Designing a minibinder against a DUF4031 domain-containing protein

A tryptophan on a strand is the landmark of this site on the target, a DUF4031 domain-containing protein. The site also includes a short glycine- and histidine-bearing stretch just after it, along with a helix and loops carrying lysines and arginines.

Target sequence: MTVYIDPPTWPGHGRMWSHLVSDVSFEELHAFAARIGCPPRAFERDHYDVPEAHYADAVRAGAKEVGSKEIVRRITAAGLRRPKGRPAPSLPASTAPSASV

Starting binder sequence: SLSQAEYVKIIEKTGKALVANPDSDKLLKLYASQLAHLAQKFGNPEAFALLDKGRELLVAARDASTDEDMKDLIQFIIEEGDKFADEARRNQ

Predicted structure:
């Protein structure tokens, strides 16, 4: 099993959050998330947002505890990173302009 | 509770600390959270302008970092912040 989670140290919406990823496939990630009761709406392009209340459930189910930098490194190396739809600065401009923010 | 101006001063202090220590995971997490909270709490043009300015600081920190894993993490956080900014504007 190749599912990873970082500690719930990311604050938001009055809670603390972790990121749950797979370095094998989104199919593995979705199956793991379903087993620990993550709703489909918690999926955000390449990870699930997991509130701290459910962190222990994820670790108990077999997610490997890693740091936040390793989360991003692993999904990038696996080709599973799905950046938000803004063009990266290192890419040439294209027909898909940046979303307004 | 704190006024918007008081909260902005706290956020600017954190941003200054992050610029001085651009490879600090802790300061990155704190700064990103403070910006998101400001936008959610106050929801006005001045708060959104600071959120935009905070995004520019995060881009500069990403570009200045010499740690490739930190650059990738900062980019991930920028994307999470963009989601929060979109949600905050929609809830106006």

The 92-residue binder meets the target mainly through helices 2 and 4. All structures and binding effects here are computed, not measured, and may be mistaken. Each mutant is made from and compared with the reference, the best design so far.

L73→R changes a leucine on binder helix 4 that rests against target S68 and K69. The mutant is predicted to bind far more weakly, and no reliable bound structure emerges. A positive charge is probably unwelcome beside the target's lysine.

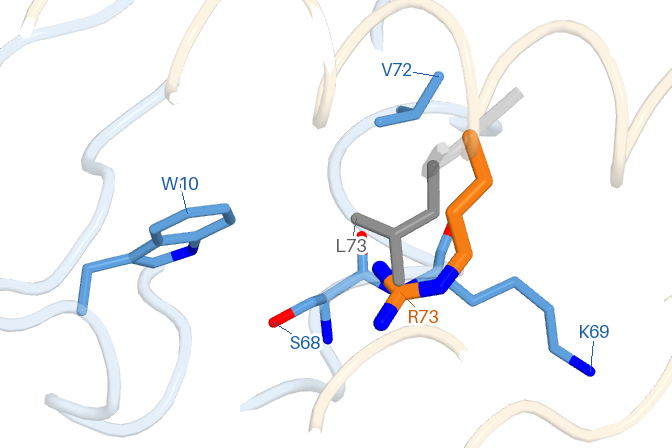
L73→R near target W10, S68, K69 and V72, with the old side chain gray, the new one orange and target residues blue. Dashes in these pictures mark polar contacts in a single prediction; the text follows the consensus of the predictions, so the two can differ.

D67→K/F76→H alters a binder loop aspartate paired with target K69 and a helix 4 phenylalanine lying against target H19, H47, V72 and R81. Predicted binding is much weaker. The binder cannot be placed with confidence. Charge repulsion and the loss of a nonpolar ring are both plausible causes.

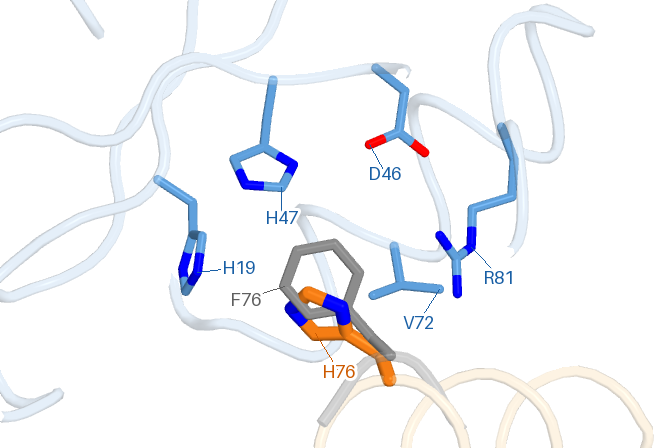
F76→H with target H19, H47, V72 and R81.

L73→I/D82→N replaces the binder leucine beside target S68 and K69, and a helix 4 aspartate touching target K84. This pair is predicted to bind more weakly. The isoleucine meets target K69 and V72, the asparagine has no lasting contact, and the binder shifts, losing salt bridges to target K69 and K84. Branching near the backbone may fit poorly at position 73, though either substitution could be responsible.

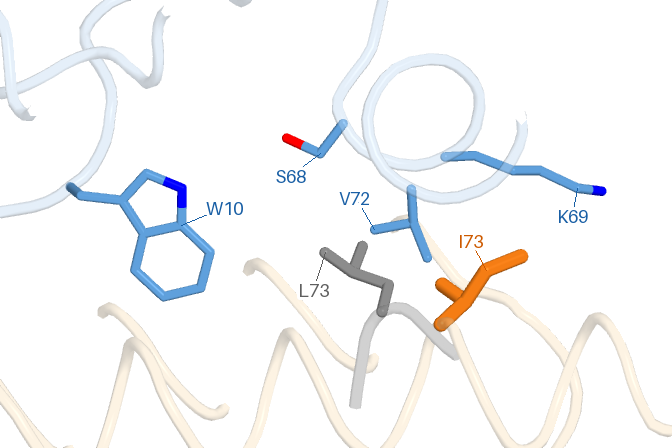
L73→I with target S68, K69 and V72.

K29→R exchanges a binder helix 2 lysine that hydrogen-bonds to target T9 and leans on W10. Predicted binding is essentially unchanged, so the starting design remains the reference. The arginine only grazes target T9 and S68, while binder D69 settles against target R73. The lysine's contacts seem modest in value, or easily compensated.

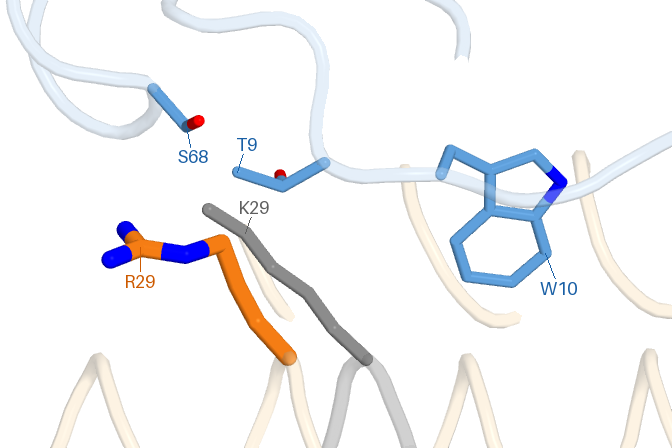
K29→R with target T9, W10 and S68.

P22→S/L73→F changes a binder loop proline with no stable target contact, and the leucine against target S68 and K69. The mutant is predicted to bind more tightly and becomes the reference. The serine stays off the target and the phenylalanine keeps the leucine's partners. Elsewhere, binder D25 reaches target K69, binder K29 hydrogen-bonds to target S68, and binder D69 lies against target R73. The larger ring probably seats the binder better, although the serine could help indirectly.

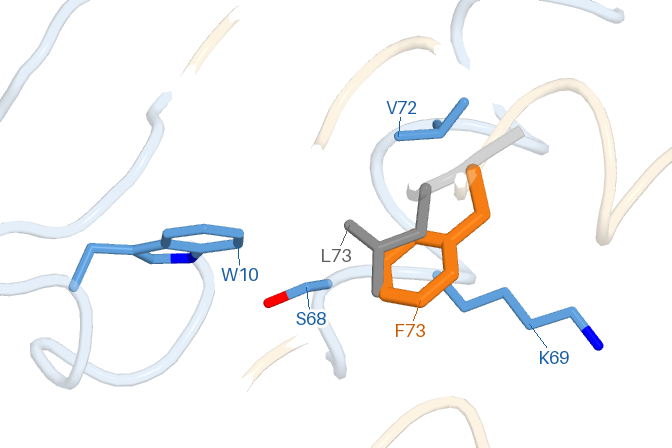
L73→F with target S68, K69 and V72.

T14→I/Q40→E involves a binder helix 1 threonine without steady target contact and a helix 2 glutamine that hydrogen-bonds to the backbone of target H13. Tighter binding is predicted, and both substitutions are carried forward. The isoleucine does not engage the target, but the glutamate rests on target G12 and bonds to the backbone of H13 and G14. A carboxylate is well suited to accepting hydrogen bonds from neighboring backbone NH groups, which may explain the gain, though a contribution from the isoleucine cannot be excluded.

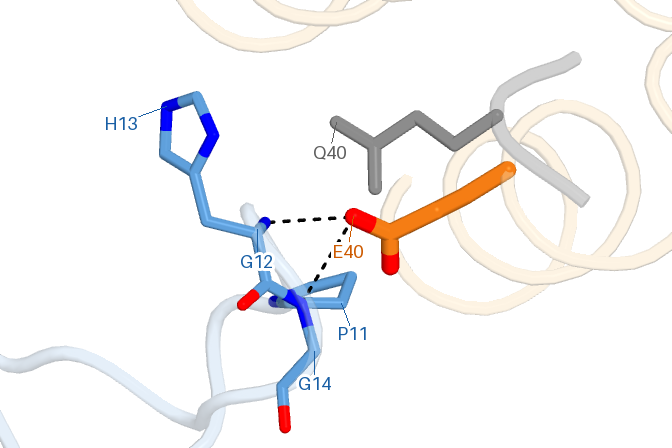
Q40→E with target G12, H13 and G14.

F76→I/E87→H replaces the binder ring against target H19, H47, V72 and R81, and a helix 4 glutamate hydrogen-bonded to target H13. This mutant is predicted to bind far more weakly. There is no dependable model of the complex, but isoleucine may be unable to span the surface that the ring covers, and losing the glutamate may add to the cost.

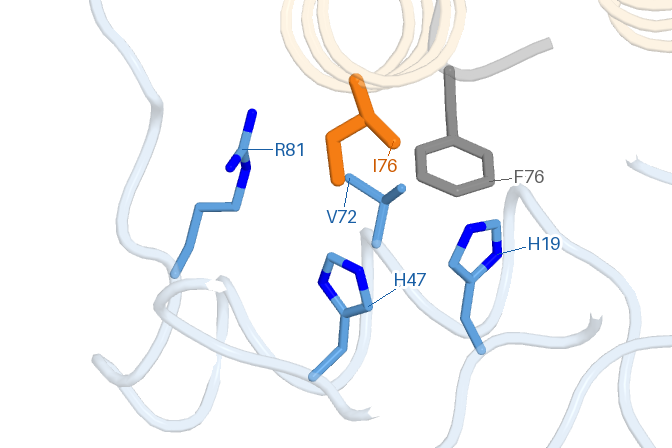
F76→I with target H19, H47, V72 and R81.

A36→M lengthens a binder helix 2 alanine that just brushes target P11. The mutant is predicted to bind more tightly and takes over as the reference. The methionine lies against both target W10 and P11. Here a lone substitution earns the credit, probably because its flexible, nonpolar chain covers ring surfaces that alanine is too short to reach.

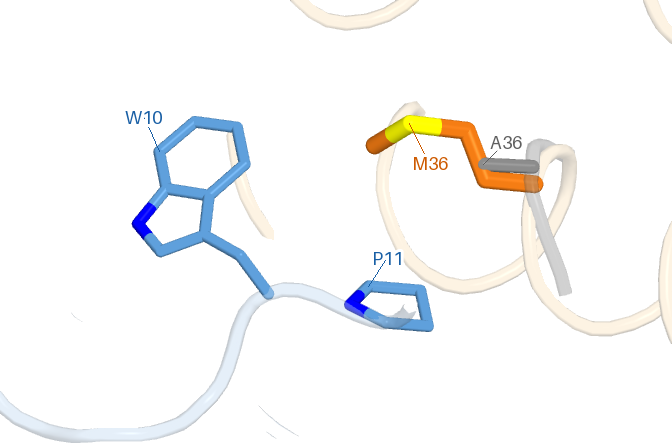
A36→M with target W10 and P11.

K29→D/E80→H changes the binder lysine now engaging target T9, W10 and S68, and a helix 4 glutamate that touches target W10, hydrogen-bonds to H19 and sits near the like-charged D49. Predicted binding weakens sharply. The histidine keeps the W10 contact and the H19 bond, whereas the aspartate loses hold of the target. That casts suspicion on the short, acidic residue at 29, without clearing the histidine.

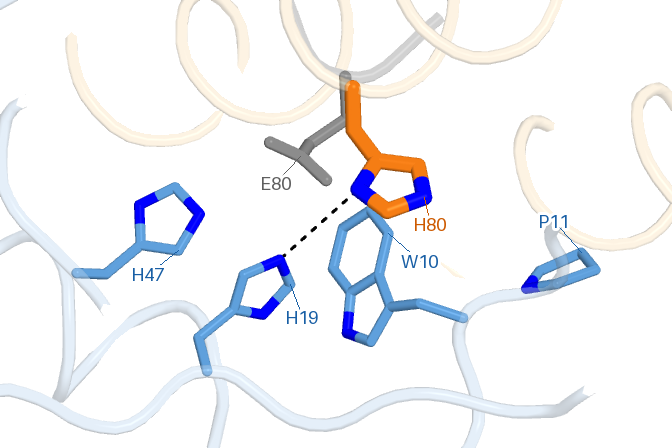
E80→H with target W10, H19 and H47.

E40→I/F84→Y swaps the binder glutamate bonded to the backbone of target H13 and G14, and a helix 4 phenylalanine on target G12. The pair is predicted to bind more weakly. The isoleucine touches target P11, and the tyrosine touches P11 and G12. An isoleucine side chain cannot hydrogen-bond, and the added packing apparently fails to make up for that.

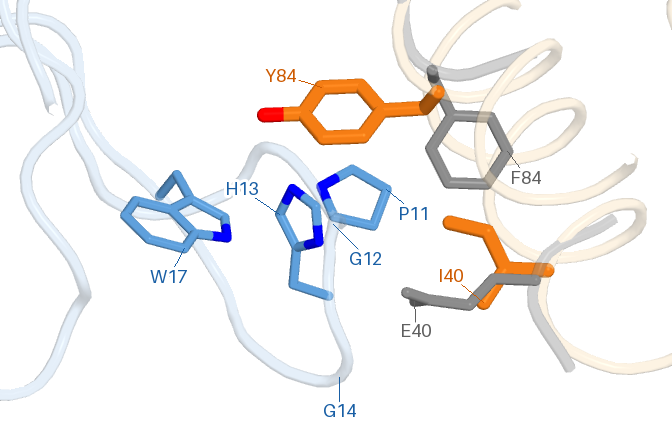
E40→I/F84→Y with target P11, G12, H13 and G14.

H37→Y/E79→N alters a binder helix 2 histidine that skims target P11, and a helix 4 glutamate that forms salt bridges with target R45 and R81, rests on P83 and K84, and bonds to the K84 backbone. Weaker binding is predicted. The tyrosine is as marginal as the histidine, while the asparagine only brushes target R81, P83 and K84. Removing the charge from this basic patch is the likelier cause.

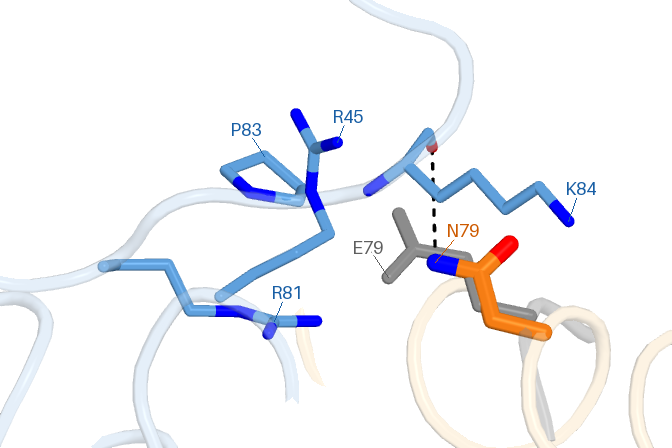
E79→N with target R45, R81, P83 and K84.

E40→N/F76→N replaces the binder glutamate on target G12, H13 and G14, and the ring that now touches target W10, H19, V72 and R81. The mutant is predicted to bind much more weakly. Binder N40 hardly reaches target G14, and binder N76 keeps only target V72. Binder E80 also loses its bond to target H19. A new salt bridge from binder K29 to target D6 seems too little to offset shortening both side chains.

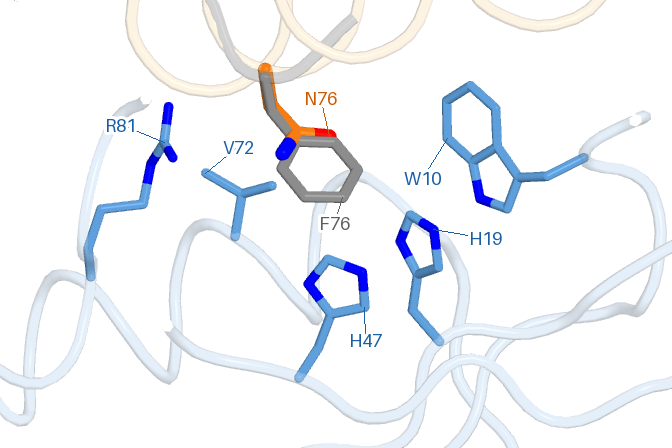
F76→N with target W10, H19, V72 and R81.

K29→Q/F76→D changes that same binder ring, plus the lysine on target T9, W10 and S68. Binding is predicted to be far weaker. The glutamine preserves the lysine's hydrogen bonds and W10 contact. The aspartate touches target V72 and pairs with R81, but leaves W10 and H19, and the binder shifts. This suggests that a salt bridge is a poor replacement for the ring's broad packing.

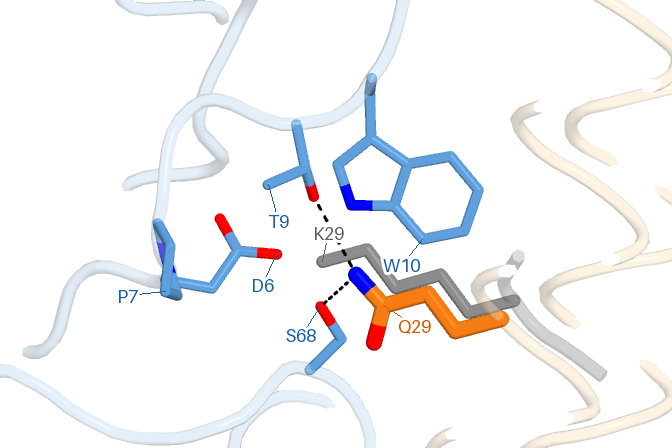
K29→Q with target T9, W10 and S68.

F73→V/E87→N exchanges the binder phenylalanine on target S68, K69 and V72, and the glutamate that touches and bonds to target H13. This mutant is predicted to bind more weakly. The valine retains only target K69, and the asparagine scarcely meets target H13. Binder M70 and F84 also lose their contacts, although binder I77 gains target W10. Reduced reach at either position could account for the result.

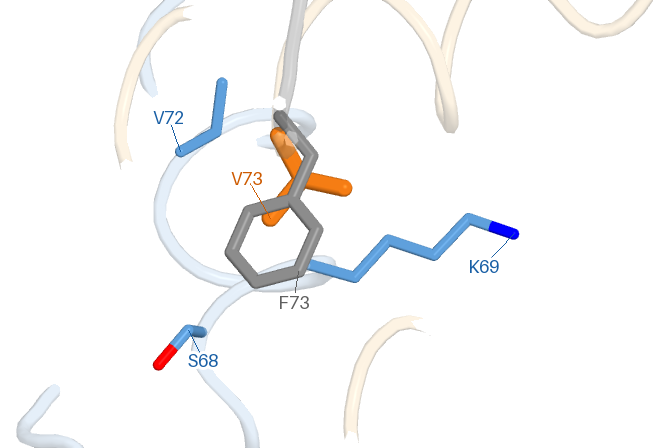
F73→V with target S68, K69 and V72.

M70→E/E80→L replaces a binder helix 4 methionine on target K69, and the glutamate beside target W10, H19 and D49. The mutant is predicted to bind about as tightly as the reference, which is kept. The new glutamate only grazes target K69, and the leucine still lies on target W10 and H19, giving up a hydrogen bond but also the like-charge pairing. Binder D25 forms a salt bridge with target K69, while binder K29 leaves target S68. Gains and losses may simply cancel.

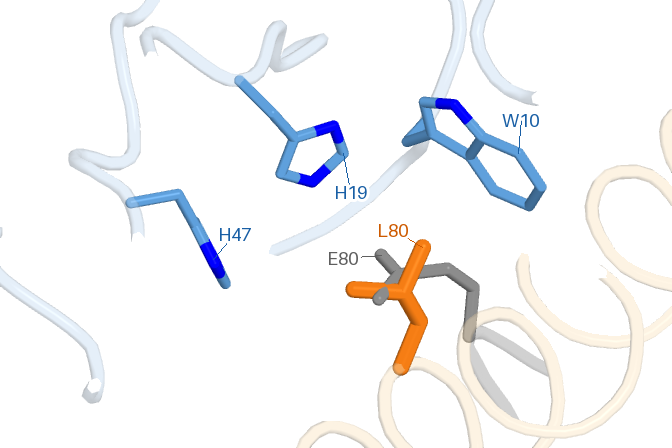
E80→L with target W10, H19 and H47.

K29→L/E40→Y changes the binder lysine bonded to target T9 and S68, and the glutamate bonded to the backbone of target H13 and G14. The prediction is weaker binding. The leucine rests on target W10 and S68 and the tyrosine on G14, but neither hydrogen-bonds. Packing alone appears insufficient at one or both positions.

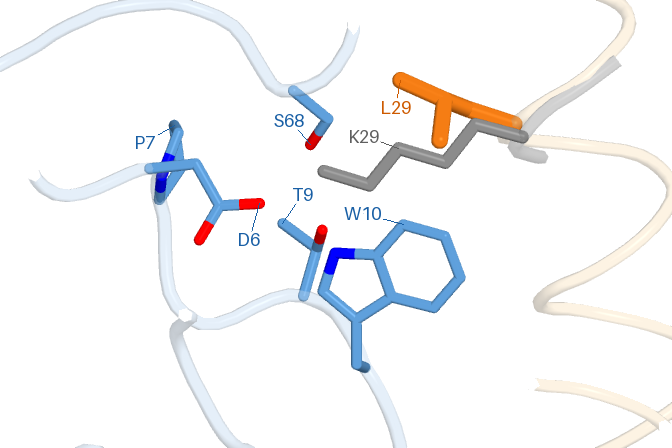
K29→L with target T9, W10 and S68.

The best design overall carries T14→I/P22→S/A36→M/Q40→E/L73→F. It is predicted to bind far more tightly than the start, with a confidently modelled interface.

Final binder sequence: SLSQAEYVKIIEKIGKALVANSDSDKLLKLYASQLMHLAEKFGNPEAFALLDKGRELLVAARDASTDEDMKDFIQFIIEEGDKFADEARRNQ

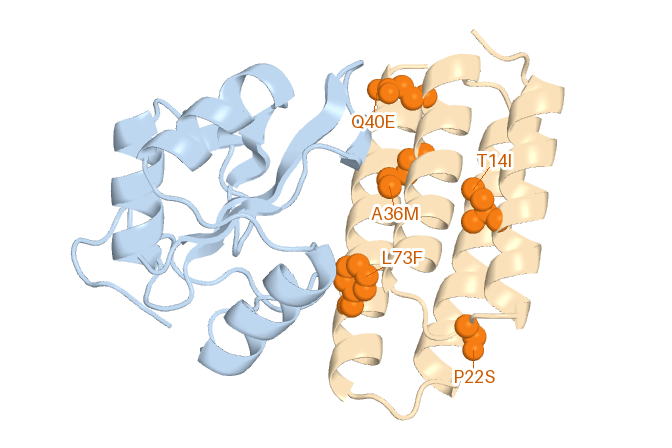
The final complex, with the target pale blue, the binder pale orange and side chains that differ from the start as orange spheres.

Against this target, the predictions favor a nonpolar center bordered by acidic side chains. At the center, binder F76 spans target W10, H19, V72 and R81, binder F73 covers the target helix, and binder M36 lies over target W10 and P11. Around them, binder E40 holds the backbone of target H13 and G14, binder E79 pairs with target R45 and R81, and binder E87 may help at target H13. Binder position 29 accepts lysine or arginine, and position 80 appears to tolerate leucine as well as glutamate.

The predictions disfavor arginine or a β-branched residue at binder position 73, smaller or polar replacements for the ring at 76, aspartate at 29, and loss of the glutamates at 40 and 79. Only the benefit of M36, the harm of R73 and the tolerance of R29 in the binder rest on single substitutions; the other preferences are inferred from pairs.